An arginine projects from a helix of Ferredoxin-3 from Nostoc sp., placing a positive charge beside a largely hydrophobic site. Every structure and outcome described for this target and its 63-residue minibinder is computed, not measured.

Target sequence: MAVLTGLTFGGNTWTPKFAESIDKDKCIGCGRCIKVCGYPVLDLKALNEEGEFVEDEEDDEIERKVMVVAHPENCIGCQACARICPKNCYTHNPLEN

Starting binder: SKEKFIKFSKNVFKLFVGDDAAKKVDEIGKSAKTKEELRAGVGKLAEENDLDDEVNAIYNAAF

Folding the sequences together gives this model.
């Protein structure tokens, strides 16, 4: 099965791994990942007490916030978000051709 | 573009390493004349700071 690859500076094969998902139960909403990611990939979303996403973020039913991969199409495969995450919330995978 | 490569690389180096590393990325950007020189310089700094994957991805996205 072929996956998208590139080359390192020295000419070796390198495989970018793209953000697939964030474990919302581990996420603490710290925002370090969205700060390090220079691309419009991530979005901070609100959850209620039942763990459901709140559509109206000005609603006083907001319990906590978690990061989501809102625009995976803009991910460049660098994995910086996974490495900066203090709770190891991320799953990244190569992109199949 | 060179500008995008330096912008995003500086951000990664700043957040993982610190302001001094981000300044080094900036200095490399000012001195490099080709994208190959740019990648070589920032790539060496990335290897020293365990940021190879980040720089590789940013380079591929910028060029």
């Amino acid at each position: 099965m072929a996956v998208l690859t590139g080359l390192t500076f020295g000419g070796n094969t390198w495989t970018p791994k793209f953000a697939e998902s964030i474990d919302k139960d581990k996420c603490i909403g710290c925002g370090r990942c969205i700060k390090v990611c220079g691309y419009p990939v991530l979005d901070l979303k609100a959850l209620n007490e039942e763990g459901e996403f709140v559509e109206d973020e000005e609603d006083d039913e907001i319990e906590r916030k978690v990061m989501v991969v809102a625009h995976p199409e803009n991910c460049i495969g660098c994995q910086a978000c996974a490495r900066i995450c203090p709770k190891n919330c991320y799953t990244h995978n190569p992109l199949e051709n | 573009s060179k500008e995008k490569f330096i912008k995003f690389s500086k951000n990664v180096f700043k957040l993982f390493v610190g302001d001094d590393a981000a300044k080094k990325v900036d200095e490399i950007g000012k001195s490099a004349k080709t994208k190959e020189e740019l990648r070589a310089g920032v790539g060496k700094l990335a290897e020293e700071n365990d940021l190879d994957d980040e720089v590789n991805a940013i380079y591929n996205a910028a060029f």

That arginine, Arg83, forms salt bridges with the binder's Asp50 and Glu54. Binder helix 1 lies against the target's Lys35, Val36, Tyr39 and Ile84, helix 3 meets its Leu7 to Phe9 stretch, and helix 4 covers its Trp14, Ile76, Cys78 and Ala80. All swaps are in the binder, and each trial is built on and compared with the best design so far.

What do E54D, N56A and I58L do together in helix 4? The predicted effect is negative. Glu54 had paired with target Arg83, Asn56 had rested on target Trp14, and Ile58 had grazed target Ile76. The variant cannot be placed reliably, so shortened side chains losing their reach is only a possible explanation.

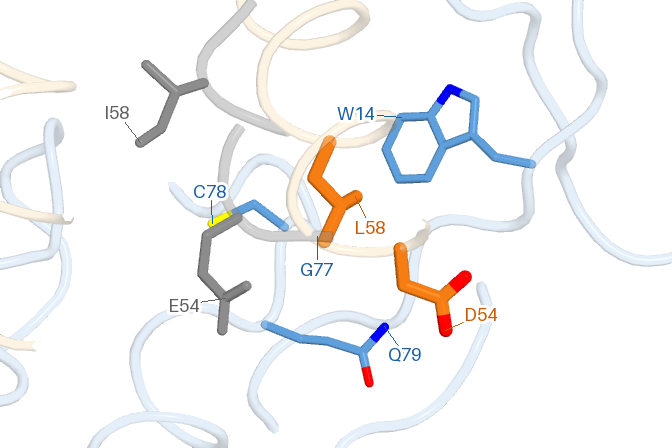
E54D and I58L near target Trp14, Cys78 and Gln79, with the old binder laid onto the new pose, old side chains gray, new ones orange and target residues blue. These views use one predicted model apiece and draw its polar contacts as dashes; the discussion ignores those that don't recur across predictions.

How does A40F in helix 3 fare with D53M and I58W in helix 4? These swaps are expected to hurt. Methionine cannot reproduce Asp53's strong hydrogen bonding toward target Trp14, and large rings arrive where there was little target contact. No dependable pose emerges to show which matters.

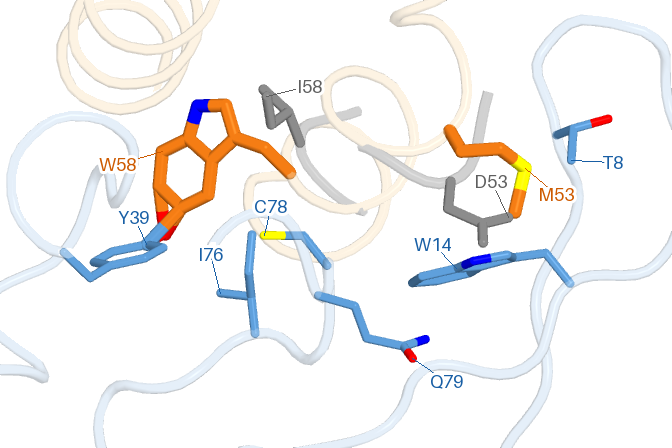
D53M and I58W near target Trp14, Tyr39, Ile76 and Gln79.

What follows from F16L in helix 1 with D52Y and N60W in helix 4? The predicted effect is slightly positive, and all three are carried forward. Leu16 keeps the target's Arg83 and Ile84 but gives up its Val36 and Ala80. Tyr52, replacing an uninvolved aspartate, meets target Thr8 and hydrogen-bonds to the Phe9 backbone. Where Asn60 only brushed target Trp14, Trp60 lies against it and target Leu7, also bonding to the latter's backbone. The credit cannot be divided here.

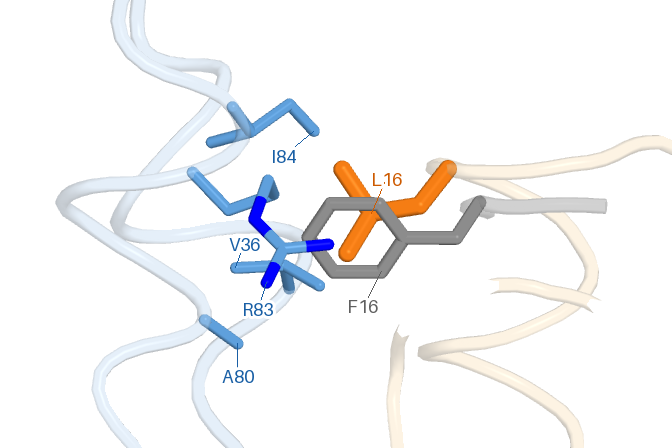
F16L beside target Val36, Ala80, Arg83 and Ile84.

What does F8W do in helix 1? It is expected to hurt slightly. Phe8 touches the target's Cys37, Gly38, Tyr39 and Ile76, whereas tryptophan retains only Tyr39. The larger ring probably fits this loop surface less well.

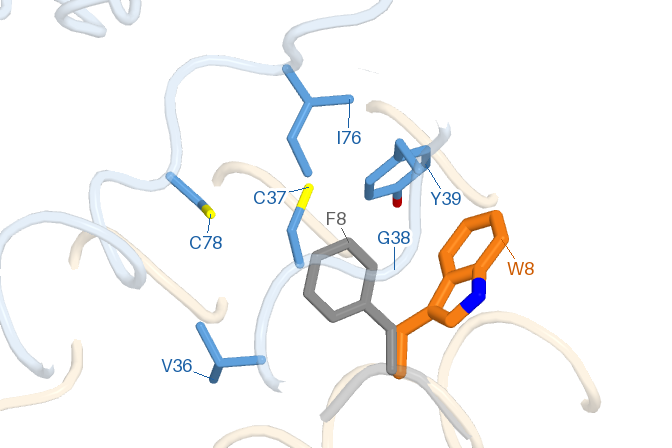
F8W beside target Cys37, Gly38, Tyr39 and Ile76.

What if W60N restores the asparagine in helix 4? The predicted effect is about neutral, and Trp60 stays. Asparagine loses the contacts with target Leu7 and hardly reaches Trp14, but binder Asp53 now leans on that tryptophan and binder Leu15 on target Ile84. Such adjustments may offset the loss.

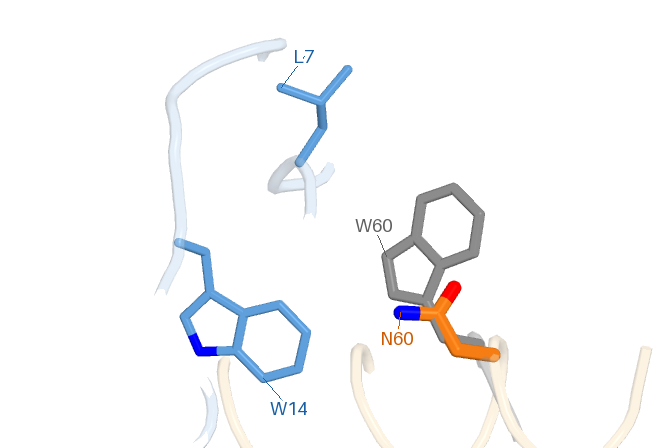
W60N beside target Leu7 and Trp14.

How does R39Y in helix 3 compare? Little change is expected, so Arg39 remains. The arginine lies against target Phe9 and hydrogen-bonds to the target backbone at Leu7. Tyrosine keeps Phe9, adds neighboring Thr8 and moves the backbone bond to Phe9, apparently an even trade.

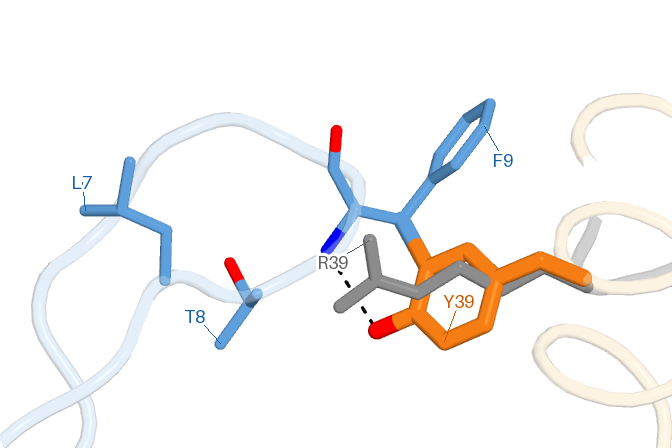
R39Y beside target Leu7, Thr8 and Phe9.

What comes of F8M in helix 1? It is expected to help, and it joins the best design so far. Methionine keeps the target's Gly38 and Tyr39 while releasing Cys37 and Ile76, and binder Asn11 gains a hydrogen bond to the backbone of target Val36. That bond also appeared with tryptophan, so it is not a sufficient explanation. A slim, flexible chain may simply settle here more easily than a ring.

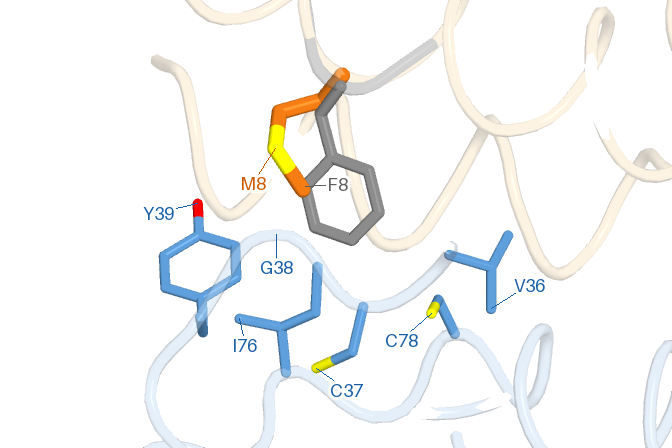
F8M beside target Val36, Gly38, Tyr39 and Ile76.

What about L16I in helix 1 with E36I and R39I in helix 3? Together their predicted effect is negative. Ile16 adds contact with target Val36 and Ala80, but Ile36 loses a faint touch on target Phe9, and Ile39 cannot make arginine's bond to the target's Leu7 backbone. Any of the three could be responsible.

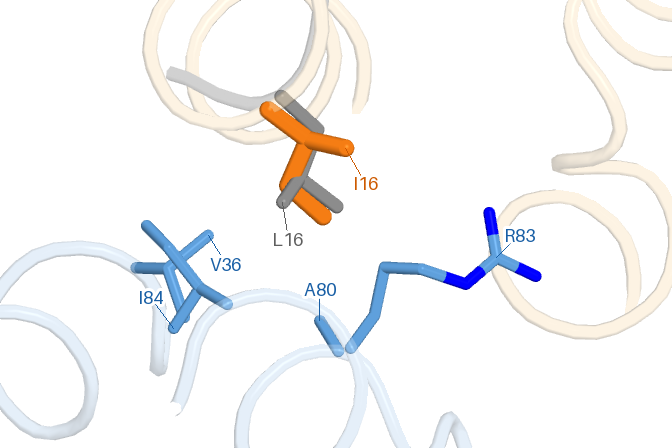
L16I beside target Val36, Ala80, Arg83 and Ile84.

What does L16F do alone? Restoring this helix 1 phenylalanine is expected to hurt. It keeps target Arg83 and Ile84 and regains Val36 and Ala80, while helix 4 also picks up contacts. The contacts do not explain the decline, but the trial isolates a preference for leucine.

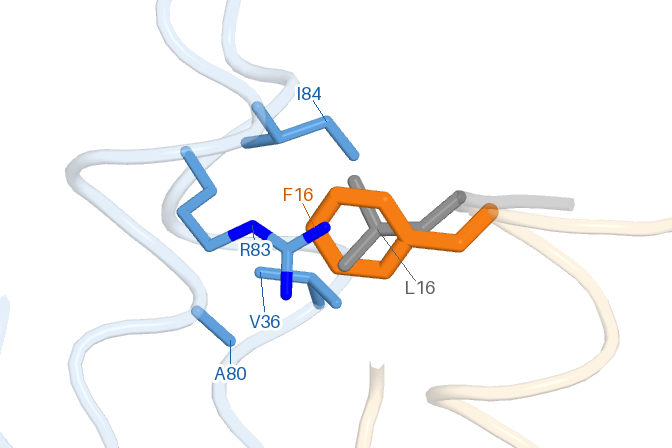
L16F beside target Val36, Ala80, Arg83 and Ile84.

What if M8F, L16F and W60N return together to the starting residues? The predicted effect is negative. Phe8 regains target Cys37 and Ile76, Phe16 adds target Ala80, and Asn60 leaves target Trp14. Binder Asn11 also loses its bonds to the target backbone at Lys35 and Val36. The earlier single swaps point toward the phenylalanines as the likelier cause.

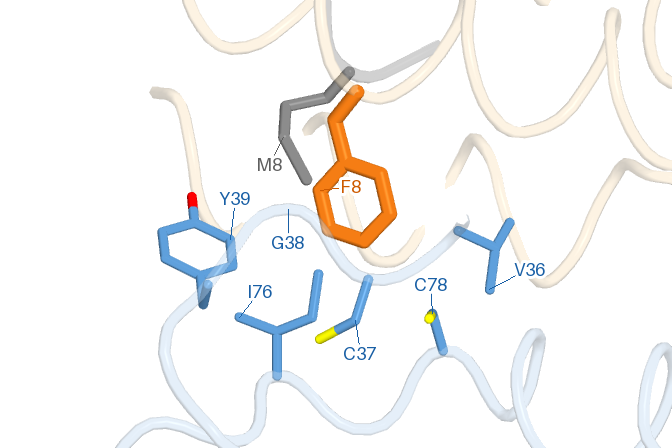
M8F beside target Cys37, Gly38, Tyr39 and Ile76.

How does R39Q fare in helix 3? This swap is expected to hurt. Glutamine stays against target Phe9 but drops the hydrogen bond to the Leu7 backbone. Unlike tyrosine, it offers neither a replacement bond nor an aromatic ring, which may account for the difference.

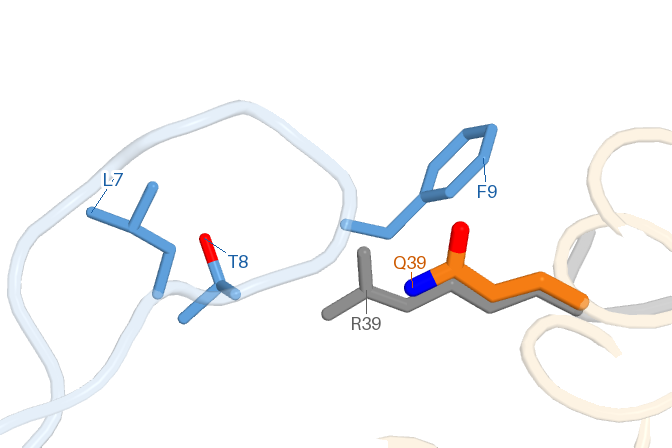
R39Q beside target Leu7, Thr8 and Phe9.

What results from L16D in helix 1 with I58W and A61L in helix 4? The predicted effect is strongly negative, with no trustworthy placement of the binder. Leu16 had covered target Arg83 and Ile84, and Ala61 had sat against target Ile76. Burying a charge and crowding helix 4 are both plausible causes.

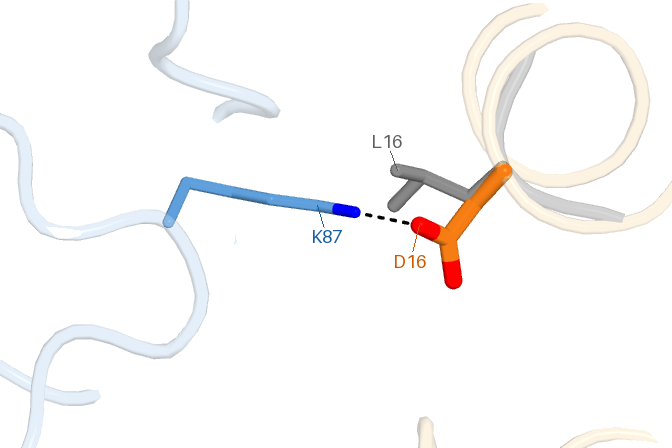
L16D near target Lys87, with the old binder laid onto the new pose.

What do K4P, D26E and R39H do, in helices 1, 2 and 3 respectively? They are expected to help, and all are kept. Pro4 gives up lysine's contact with target Tyr39, and position 26 makes no steady contact before or after. His39 holds target Phe9 without the bond to Leu7, while binder Ile58 comes against target Ile76. These contacts do not clearly explain the gain, though they show that the arginine's hydrogen bond is dispensable in this combination.

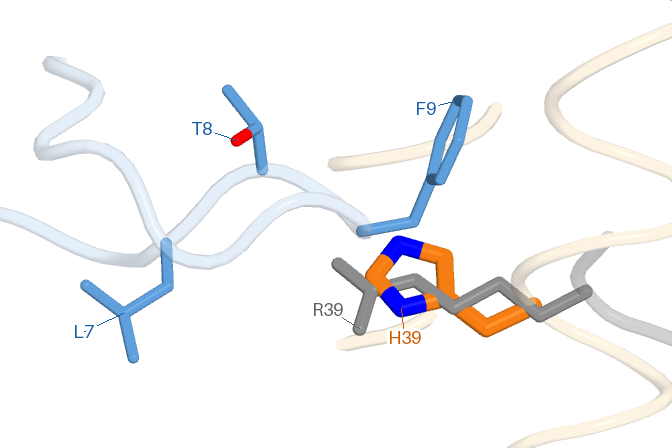
R39H beside target Leu7, Thr8 and Phe9.

What happens with Y52L in helix 4? Its predicted effect is positive, and it enters the best design so far. Tyrosine touched target Thr8 and bonded to the Phe9 backbone, whereas leucine rests against Phe9 itself. Binder Leu51 now meets target Arg83 and binder Asp53 bonds to target Gln79, although the binder's Asn56 loses its bond to target Leu7 and its Ile58 leaves target Ile76. The smaller hydrophobic residue may let the helix seat better.

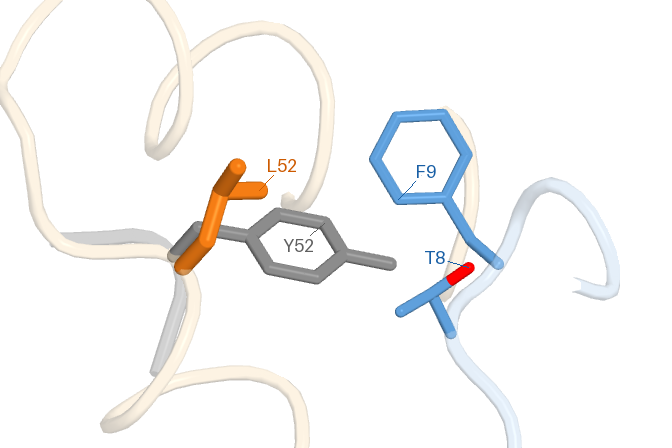
Y52L beside target Thr8 and Phe9.

And what of L51K, next door in helix 4? It is expected to hurt badly. Leu51 lay against target Arg83, and with lysine no convincing pose is found. Repulsion between the positive charges, along with lost hydrophobic packing, is a likely reason.

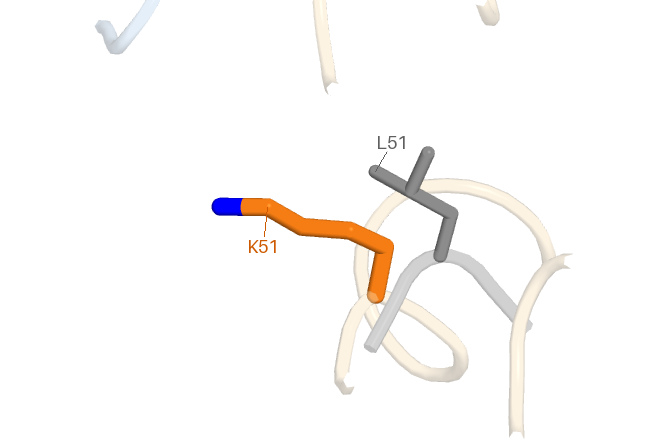
L51K, with the old binder laid onto the new pose.

What does A40I do in helix 3? The predicted effect is negative. Both residues only graze target Phe9, so the contacts give no explanation. Isoleucine's branched side chain may suit the helix less well than alanine.

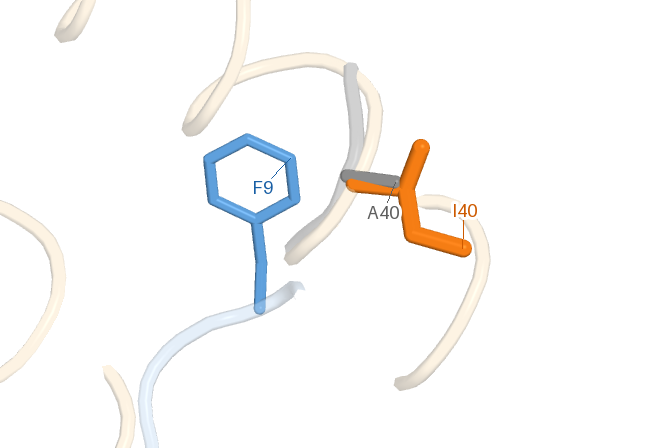
A40I beside target Phe9.

How do E54L, A57F and W60L fare in helix 4? They are expected to hurt greatly, and the pose becomes uncertain. Glu54 had supplied a salt bridge to target Arg83, Ala57 had nestled among target Trp14, Ile76 and Cys78, and Trp60 had covered target Leu7 and Trp14. Losing the charge pair or forcing a ring into alanine's space could each be costly, but neither is tested alone.

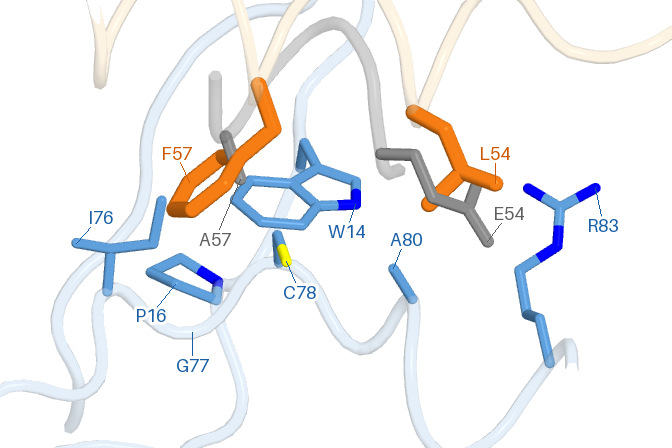
A57F and E54L near target Trp14, Ile76, Cys78, Ala80 and Arg83.

The best design overall carries K4P, F8M, F16L, D26E, R39H, D52L and N60W. It is predicted to be far better than the start, and its interface is modelled with confidence.

Final binder: SKEPFIKMSKNVFKLLVGDDAAKKVEEIGKSAKTKEELHAGVGKLAEENDLLDEVNAIYWAAF

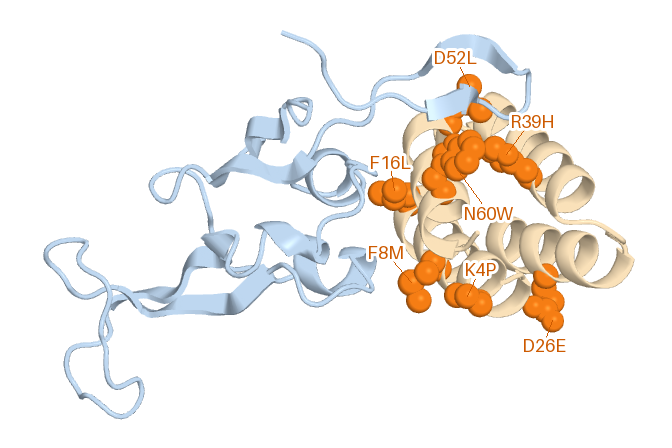
The whole final complex, with the target pale blue, the binder pale orange and side chains that differ from the start as orange spheres.

The predictions favor a binder that surrounds target Arg83 with acidic Asp50 and Glu54 and hydrophobic Leu16 and Leu51. Along the target's Lys35 to Tyr39 stretch, they prefer flexible methionine to an aromatic ring at binder position 8, alongside the unvaried Asn11 and Leu15. Target Phe9 is best served by leucine at binder position 52, with histidine, arginine or tyrosine workable at 39. Over target Trp14, Ile76 and Cys78, the favored binder keeps small Ala57 and Ala61, with polar Asp53 and Asn56 against the tryptophan, while position 60 does about equally well with tryptophan or asparagine.

Single swaps argue against lysine at binder position 51, phenylalanine at 16, glutamine at 39 and isoleucine at 40. Combined swaps suggest, less certainly, avoiding changes to Glu54, a charge at 16 and added bulk at 57, 58 or 61. On this surface, a side chain that touches more of the target is not necessarily predicted to bind better.